Designing an antibody against the C1q domain of collagen VIII

The starting design is an antibody Fv that sits against loops and neighbouring strands of its target, the C1q domain of the human collagen alpha-2(VIII) chain. However plausible they look, the structures and binding effects described here are computed, not measured.

Target sequence: SAHATPAFTAVLTSPFPASGMPVKFDRTLYNGHSGYNPATGIFTCPVGGVYYFAYHVHVKGTNVWVALYKNNVPATYTYDEYKKGYLDQASGGAVLQLRPNDQVWVQMPSDQANGLYSTEYIHSSFSGFLLCPT

Starting design: VH: QVQLVQSGAEVKKPGASVKVSCKASGYTFTGYPINWMRQAPGQGLEWMGWINPGNDKKTYADKFQGRVTFTLDTSISTAYMELSRLRSDDTAVYYCARFEVRLQALDYWGQGTLVTVSS VL: DVVMTQSPLSLPVTLGQPASISCRSSQSLLDGNGFTFLHWYLQKPGQSPQLLIYLASNRASGVPDRFSGSGSGTDFTLKISRVEAEDVGVYYCMQTLRSPYTFGQGTKLEIK

Folding the sequences together gives this model.
Amino acid sequence: SAHATPAFTAVLTSPFPASGMPVKFDRTLYNGHSGYNPATGIFTCPVGGVYYFAYHVHVKGTNVWVALYKNNVPATYTYDEYKKGYLDQASGGAVLQLRPNDQVWVQMPSDQANGLYSTEYIHSSFSGFLLCPT
Amino acid sequence: QVQLVQSGAEVKKPGASVKVSCKASGYTFTGYPINWMRQAPGQGLEWMGWINPGNDKKTYADKFQGRVTFTLDTSISTAYMELSRLRSDDTAVYYCARFEVRLQALDYWGQGTLVTVSS
Amino acid sequence: DVVMTQSPLSLPVTLGQPASISCRSSQSLLDGNGFTFLHWYLQKPGQSPQLLIYLASNRASGVPDRFSGSGSGTDFTLKISRVEAEDVGVYYCMQTLRSPYTFGQGTKLEIK
């Protein structure tokens, strides 16, 4: 049977997900060990270790302010201004030490800057993988 | 340079409505929420709520829920606050201000609009 | 609602002397990342409020370094190291952590 490793990439296929909750990147390109759940947008750590996470978001309509959360605490923030007539991309990420069942996700903290954009052919994305078990 | 220019002073009778405008310039209007505050004569500041021009999301302070409406005309970069069923204790200077997420604070304010409610 | 309480409400000071204004919140303004959602504004006579200090301790652009903010949690202080004539007005603290956003009652600073 196939061996799975804690690693995932998920994309968002429709615009303007809800703020104040995890962004549900709804289509997985890869989801080893099934750590990422596309129905919730949450990665749940299956193996304790050091992980790398990255996100790439497009901005449209209003400014975008996003964060990478670990266990409901923001770890890093990313911001980009919307410019009318442009479609811009902003990116962020972090290396995090996780214990089993720690949760990691991308979230817009507020409707005050929630211009996260995607379509079927313009994807915002969220990825993570295990660097080293501990 | 960022500016918020408000409409002029209004005198209204009890029971009427007032609509105050707030015209923005010098930045991308749809990128920043507009907050509304008021200040009764000789009194402190009171927050009324906000609207985000980029997504039309809004929040009203509970005290004003049902009496206040925030609207927009993005083609002219203008926000509006309408307060209905006016009472004499609604007499105040009304302010709009821009919310800057990076500061979590209101960074630019309009000059204020005096609304006087008297019989 | 988060209640913001300032003291003193009236603050006569001698030109060139220091001034200190306190603000207390009924709930902690500290978020999970250690940021404190407390801001200070000055409303000079006849003017709209202007931002002085954001996130408890950061001076807004153009604000002189004689202004400083401190505190976290529920107790906050604005200090002016040497009061100038242009500092006259009403000082407000404001919180933006929880809706509804709320202001303190104001502290009227006057030169005696």

Antibody residues are marked HC (heavy chain) or LC (light chain) and numbered sequentially along each chain; unmarked residues belong to the target.

The HC supplies most of the interface. HC Pro33, HC Trp50, HC Phe99 and HC Val101 surround the target's Gln112, which also hydrogen-bonds to LC Tyr101. HC Thr30 and HC Gly31 hydrogen-bond to the target loop running from Gly61 to Asn63, HC Asn52 and HC Asn55 hold the backbone of Asp111, and HC Arg102 forms a salt bridge with Glu81. LC Asn33 rests against Pro74.

Round 1. The replacements are threonine in place of HC Pro33 and tryptophan in place of HC Phe99. This variant is predicted to be a better binder than the starting design. Both positions still pack against Gln112, but threonine's hydroxyl adds a hydrogen bond that proline's ring cannot offer, while tryptophan presents a broader aromatic face. Either could contribute, and both are carried forward in the running best.

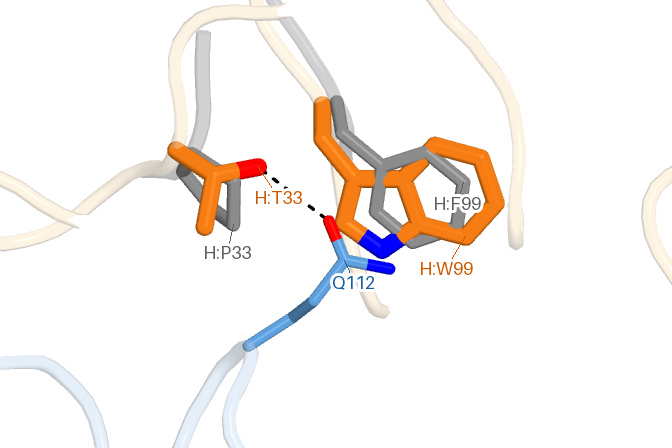
Threonine in place of HC Pro33 and tryptophan in place of HC Phe99 beside Gln112, with old side chains gray, new ones orange and target residues blue. These views use one predicted model apiece and draw its polar contacts as dashes; the text counts only contacts that most of the models share.

Round 2. The variant with lysine in place of LC Asp31 and leucine in place of LC Gly34 is expected to bind on par with the running best. The aspartate only grazes Tyr77, and neither new side chain settles on the target. LC Phe35 gains packing against Tyr77 while LC Asn33 lets go of Pro74 and Tyr77, apparently an even trade. Neither replacement is kept.

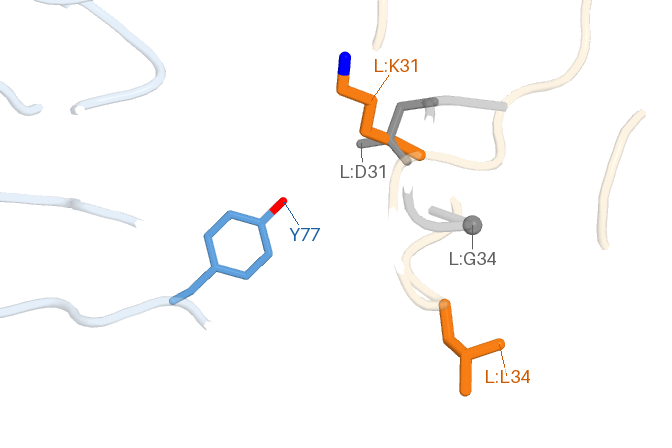
Lysine in place of LC Asp31 and leucine in place of LC Gly34, shown with Tyr77.

Round 3. Relative to the running best, a design with tyrosine in place of HC Thr30 and methionine in place of HC Arg102 is predicted to bind far worse. It has no reliable modelled placement, so we can reason only from the old contacts. Threonine hydrogen-bonds to the Gly61 backbone, which a long tyrosine may be unable to do, and neutral methionine cannot reproduce arginine's salt bridge with Glu81. The pair is dropped.

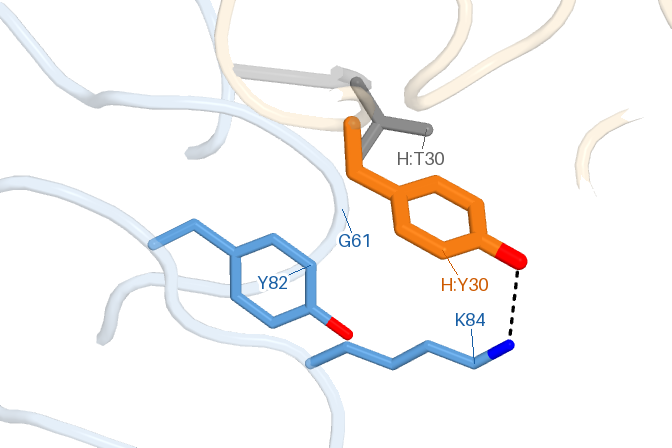
Tyrosine in place of HC Thr30, shown with Gly61, Tyr82 and Lys84.

Round 4. With serine in place of LC Leu30 and phenylalanine in place of LC Asp31, the variant is predicted to be about as good a binder as the running best. LC position 30 makes no lasting contact either way. The phenylalanine lies against Pro74, and HC Asn35 gains a hydrogen bond to Gln112, but among other shifts Glu81 loses its bonds to HC Tyr32 and HC Arg102. Gains and losses seem to cancel, and the running best stands.

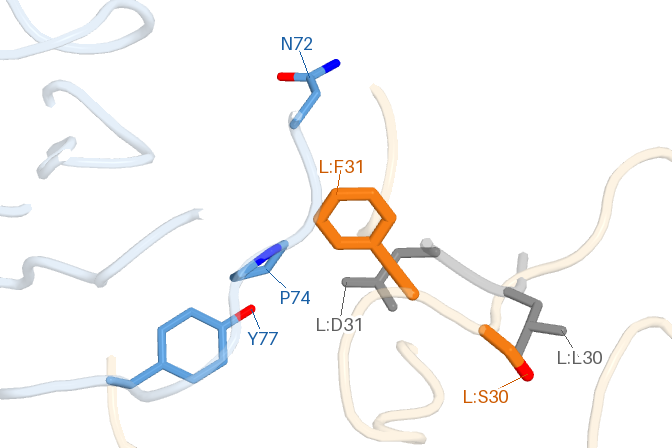
Serine in place of LC Leu30 and phenylalanine in place of LC Asp31, shown with Asn72, Pro74 and Tyr77.

Round 5. The variant with glutamine in place of HC Thr30 and histidine in place of HC Gly31 is expected to show much weaker binding than the running best. The original residues use their backbones to hydrogen-bond with Thr62 and Asn63, which requires a close approach. Larger side chains may prevent it, although the variant yields no dependable structure to check. Both replacements are discarded.

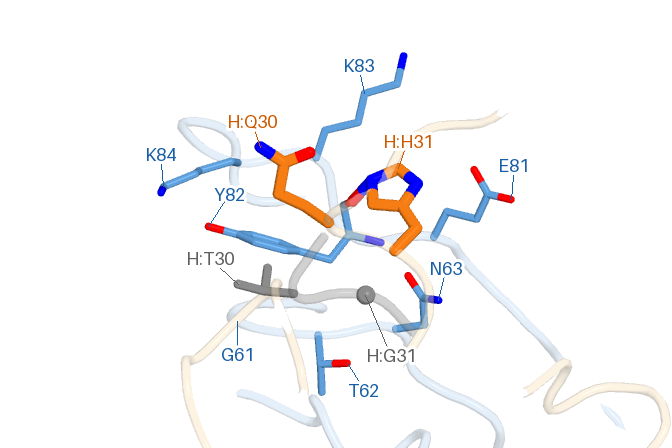
Glutamine in place of HC Thr30 and histidine in place of HC Gly31, shown with Gly61 to Asn63 and Glu81 to Lys84.

Round 6. Next come leucine in place of HC Thr28, threonine in place of HC Gly31 and serine in place of HC Gly54. As modelled, this design binds far worse than the running best and is set aside. Beforehand, HC Thr28 leans on Tyr82, HC Gly31 bonds to Thr62 and Asn63, and HC Gly54 brushes Gly61 and Thr62. The new contacts are uncertain, but side chains added at either glycine could crowd that loop.

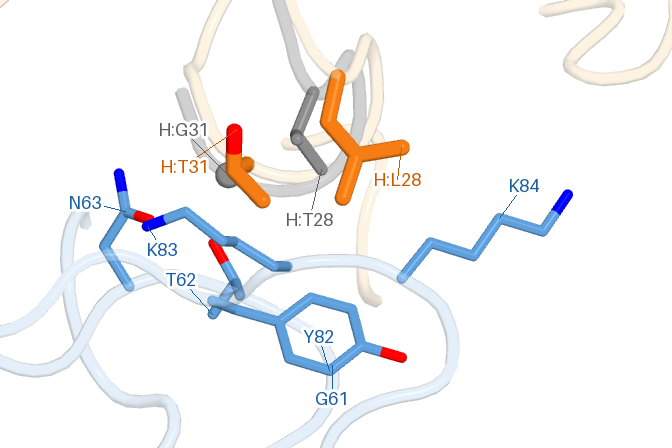
Leucine in place of HC Thr28 and threonine in place of HC Gly31, shown with Gly61 to Asn63 and Tyr82 to Lys84.

Round 7. Tyrosine in place of HC Gly31, histidine in place of HC Asn52 and tyrosine in place of LC Asn33 are expected to give a far worse binder than the running best. Besides the glycine's backbone bonds, they put at risk the bonds from HC Asn52 to Thr62 and Asp111, and the hold of LC Asn33 on Pro74 and Tyr77. Rings may not fit where these compact residues sit. No convincing complex emerges, and nothing is retained.

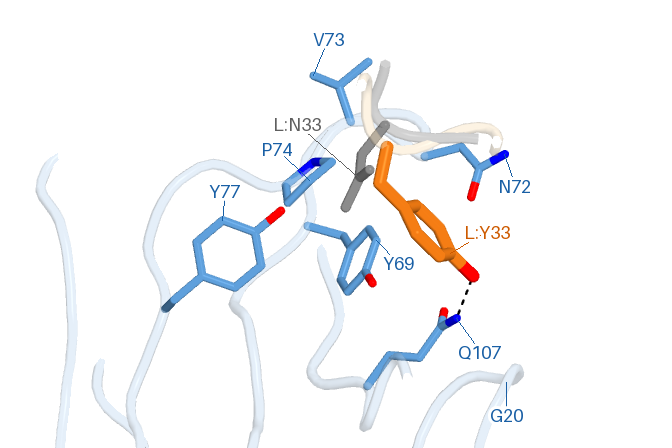
Tyrosine in place of LC Asn33, with the earlier binder overlaid on the new pose, shown with Asn72, Val73, Pro74 and Tyr77.

Round 8. The variant with phenylalanine in place of HC Thr33, threonine in place of HC Trp50 and tryptophan in place of HC Val101 is predicted to bind much more weakly than the running best. It removes a hydroxyl bonded to Gln112 and a ring covering Asp111 and Gln112, and adds bulk where valine meets Trp65 and Tyr79. Any of these could be responsible, and its position on the target is doubtful. The running best is unchanged.

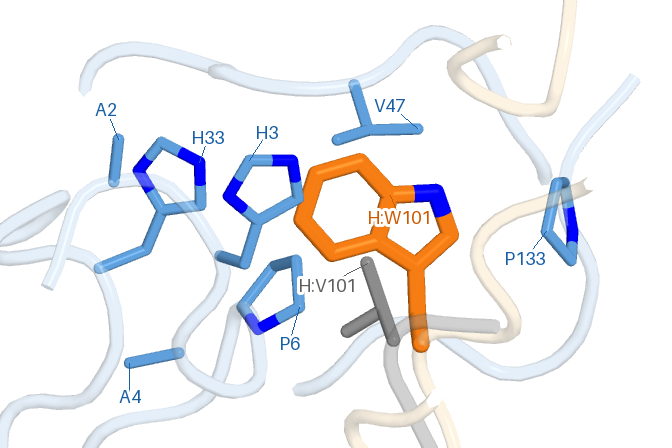
Tryptophan in place of HC Val101, with the earlier binder overlaid on the new pose, shown with His3, Pro6, His33 and Val47.

Round 9. Relative to the running best, a design with histidine in place of HC Gly31 and serine in place of HC Asn55 is computed to bind far worse. It cannot be placed with confidence and is dropped. Serine may be too short for asparagine's bonds to Asp111 and Asn114. Suspicion also falls again on losing the glycine beside Thr62 and Asn63, though it has not been replaced alone.

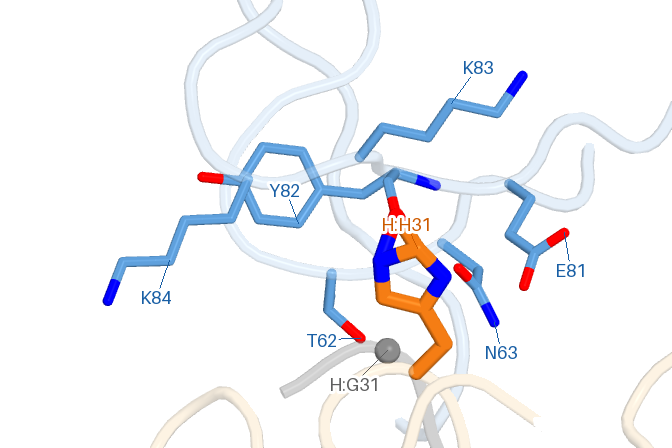
Histidine in place of HC Gly31, shown with Thr62, Asn63 and Glu81 to Lys84.

Round 10. Leucine in place of HC Asn55 accompanies lysine in place of LC Asp31 and leucine in place of LC Gly34. The variant is predicted to be a slightly better binder than the running best. HC Leu55 trades hydrogen bonds for packing against Phe16, Thr62 and Asn114, while HC Asn52 picks up a bond to Asn114. LC Lys31 only skims Tyr77, but LC Leu34 and LC Phe35 settle against it as LC Asn33 disengages. The LC pair makes little difference in round 2, so the small gain plausibly depends on HC Leu55. All three are carried forward.

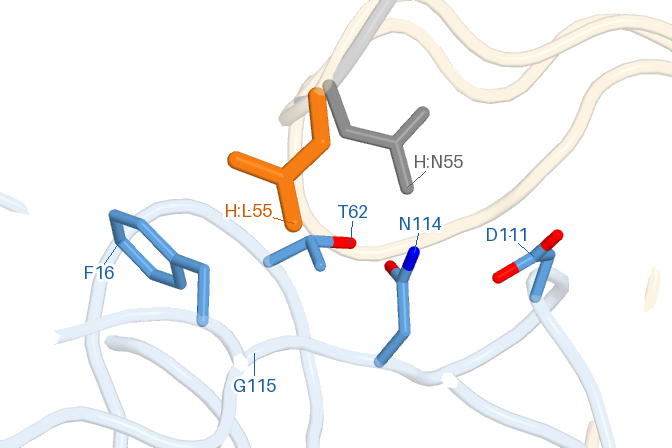
Leucine in place of HC Asn55, shown with Phe16, Thr62, Asp111 and Asn114.

Round 11. The variant with asparagine in place of HC Leu55 and phenylalanine in place of HC Trp99 is expected to bind about as well as the running best. Asparagine recovers its bonds to Asp111 and Asn114 at the expense of leucine's packing, and phenylalanine meets Gln112 as tryptophan does. This hints, without proving it, that HC Thr33 matters more than HC Trp99 in round 1. Neither reversal is adopted.

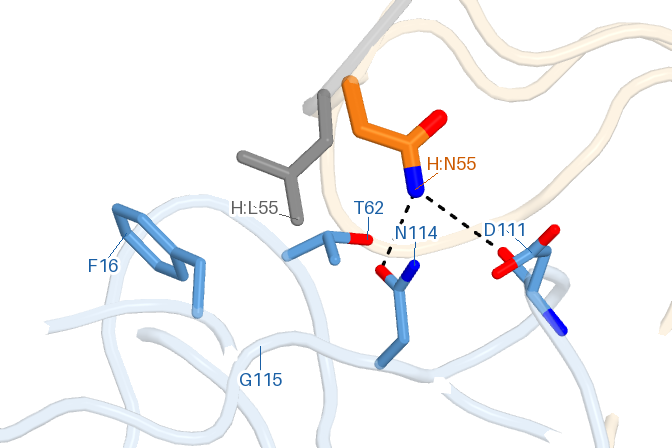
Asparagine in place of HC Leu55, shown with Phe16, Thr62, Asp111 and Asn114.

Round 12. With glutamate in place of HC Leu103 and proline in place of LC Asn33, the design is predicted to bind better than the running best. Neither old residue has a stable target contact, nor does the glutamate. The proline just reaches Pro74, and LC Leu34 leaves Tyr77. These contacts do not explain the gain, though proline might stiffen its loop. Both replacements join the running best.

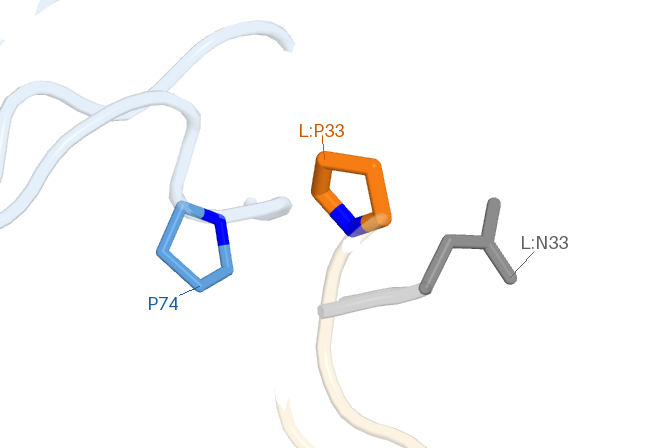
Proline in place of LC Asn33, shown with Pro74.

Round 13. Asparagine in place of HC Leu55 and tryptophan in place of HC Val101 are expected to give a far worse binder than the running best. Asparagine is tolerated in round 11, so tryptophan is the likelier cause. There is no trustworthy new structure, but its double ring may overfill the space valine occupies against Trp65 and Tyr79. Neither is kept.

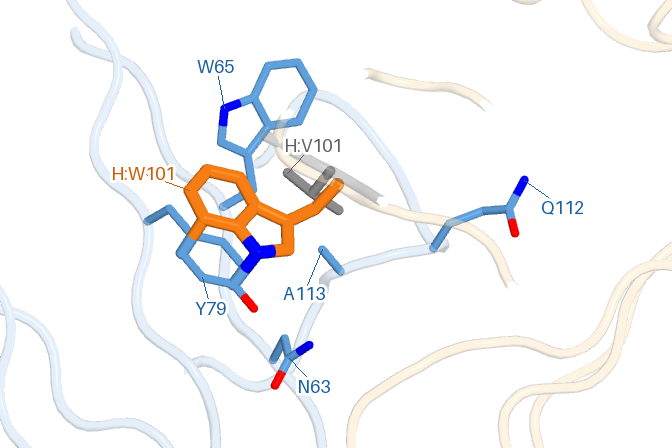
Tryptophan in place of HC Val101, shown with Asn63, Trp65, Tyr79 and Gln112.

Round 14. The variant with aspartate in place of HC Thr33 and threonine in place of HC Leu55 is predicted to show much weaker binding than the running best. Its contacts are unresolved. Aspartate may bury a charge where the old threonine packs and bonds with Gln112, and the new threonine offers Phe16 less nonpolar surface than leucine does. Both are discarded.

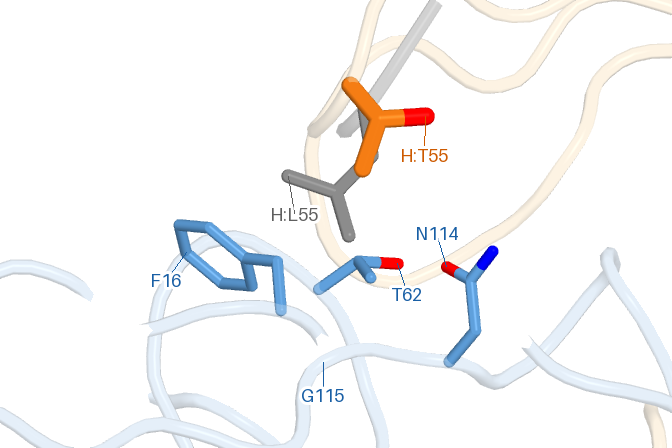
Threonine in place of HC Leu55, shown with Phe16, Thr62 and Asn114.

The overall best is the design from round 12, carrying HC Thr33, HC Leu55, HC Trp99, HC Glu103, LC Lys31, LC Pro33 and LC Leu34. It is predicted to bind far better than the start, and its interface is modelled with moderate confidence.

Final design: VH: QVQLVQSGAEVKKPGASVKVSCKASGYTFTGYTINWMRQAPGQGLEWMGWINPGLDKKTYADKFQGRVTFTLDTSISTAYMELSRLRSDDTAVYYCARWEVREQALDYWGQGTLVTVSS VL: DVVMTQSPLSLPVTLGQPASISCRSSQSLLKGPLFTFLHWYLQKPGQSPQLLIYLASNRASGVPDRFSGSGSGTDFTLKISRVEAEDVGVYYCMQTLRSPYTFGQGTKLEIK

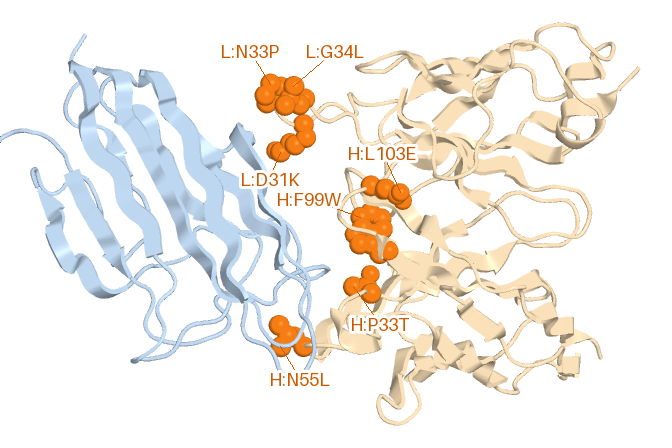
The whole final complex, with the target pale blue, the binder pale orange and side chains that differ from the start as orange spheres.

The predictions favor a binder that encloses Gln112, with aromatic rings at HC positions 50 and 99 and neutral hydrogen-bond partners in HC Thr33, HC Asn35 and LC Tyr101. They favor compact residues against the Thr62 loop, namely HC Thr30, HC Gly31 and HC Asn52, and a small nonpolar side chain at HC position 101. HC position 55 accepts leucine or asparagine. The best design also pairs HC Tyr32 and HC Arg102 with Glu81, while the LC loop near Pro74 and Tyr77 tolerates more variety. Although every replacement is tested in combination, the predictions argue against bulk at HC positions 30 and 101, any side chain at HC position 31, and a charge or aromatic ring at HC position 33.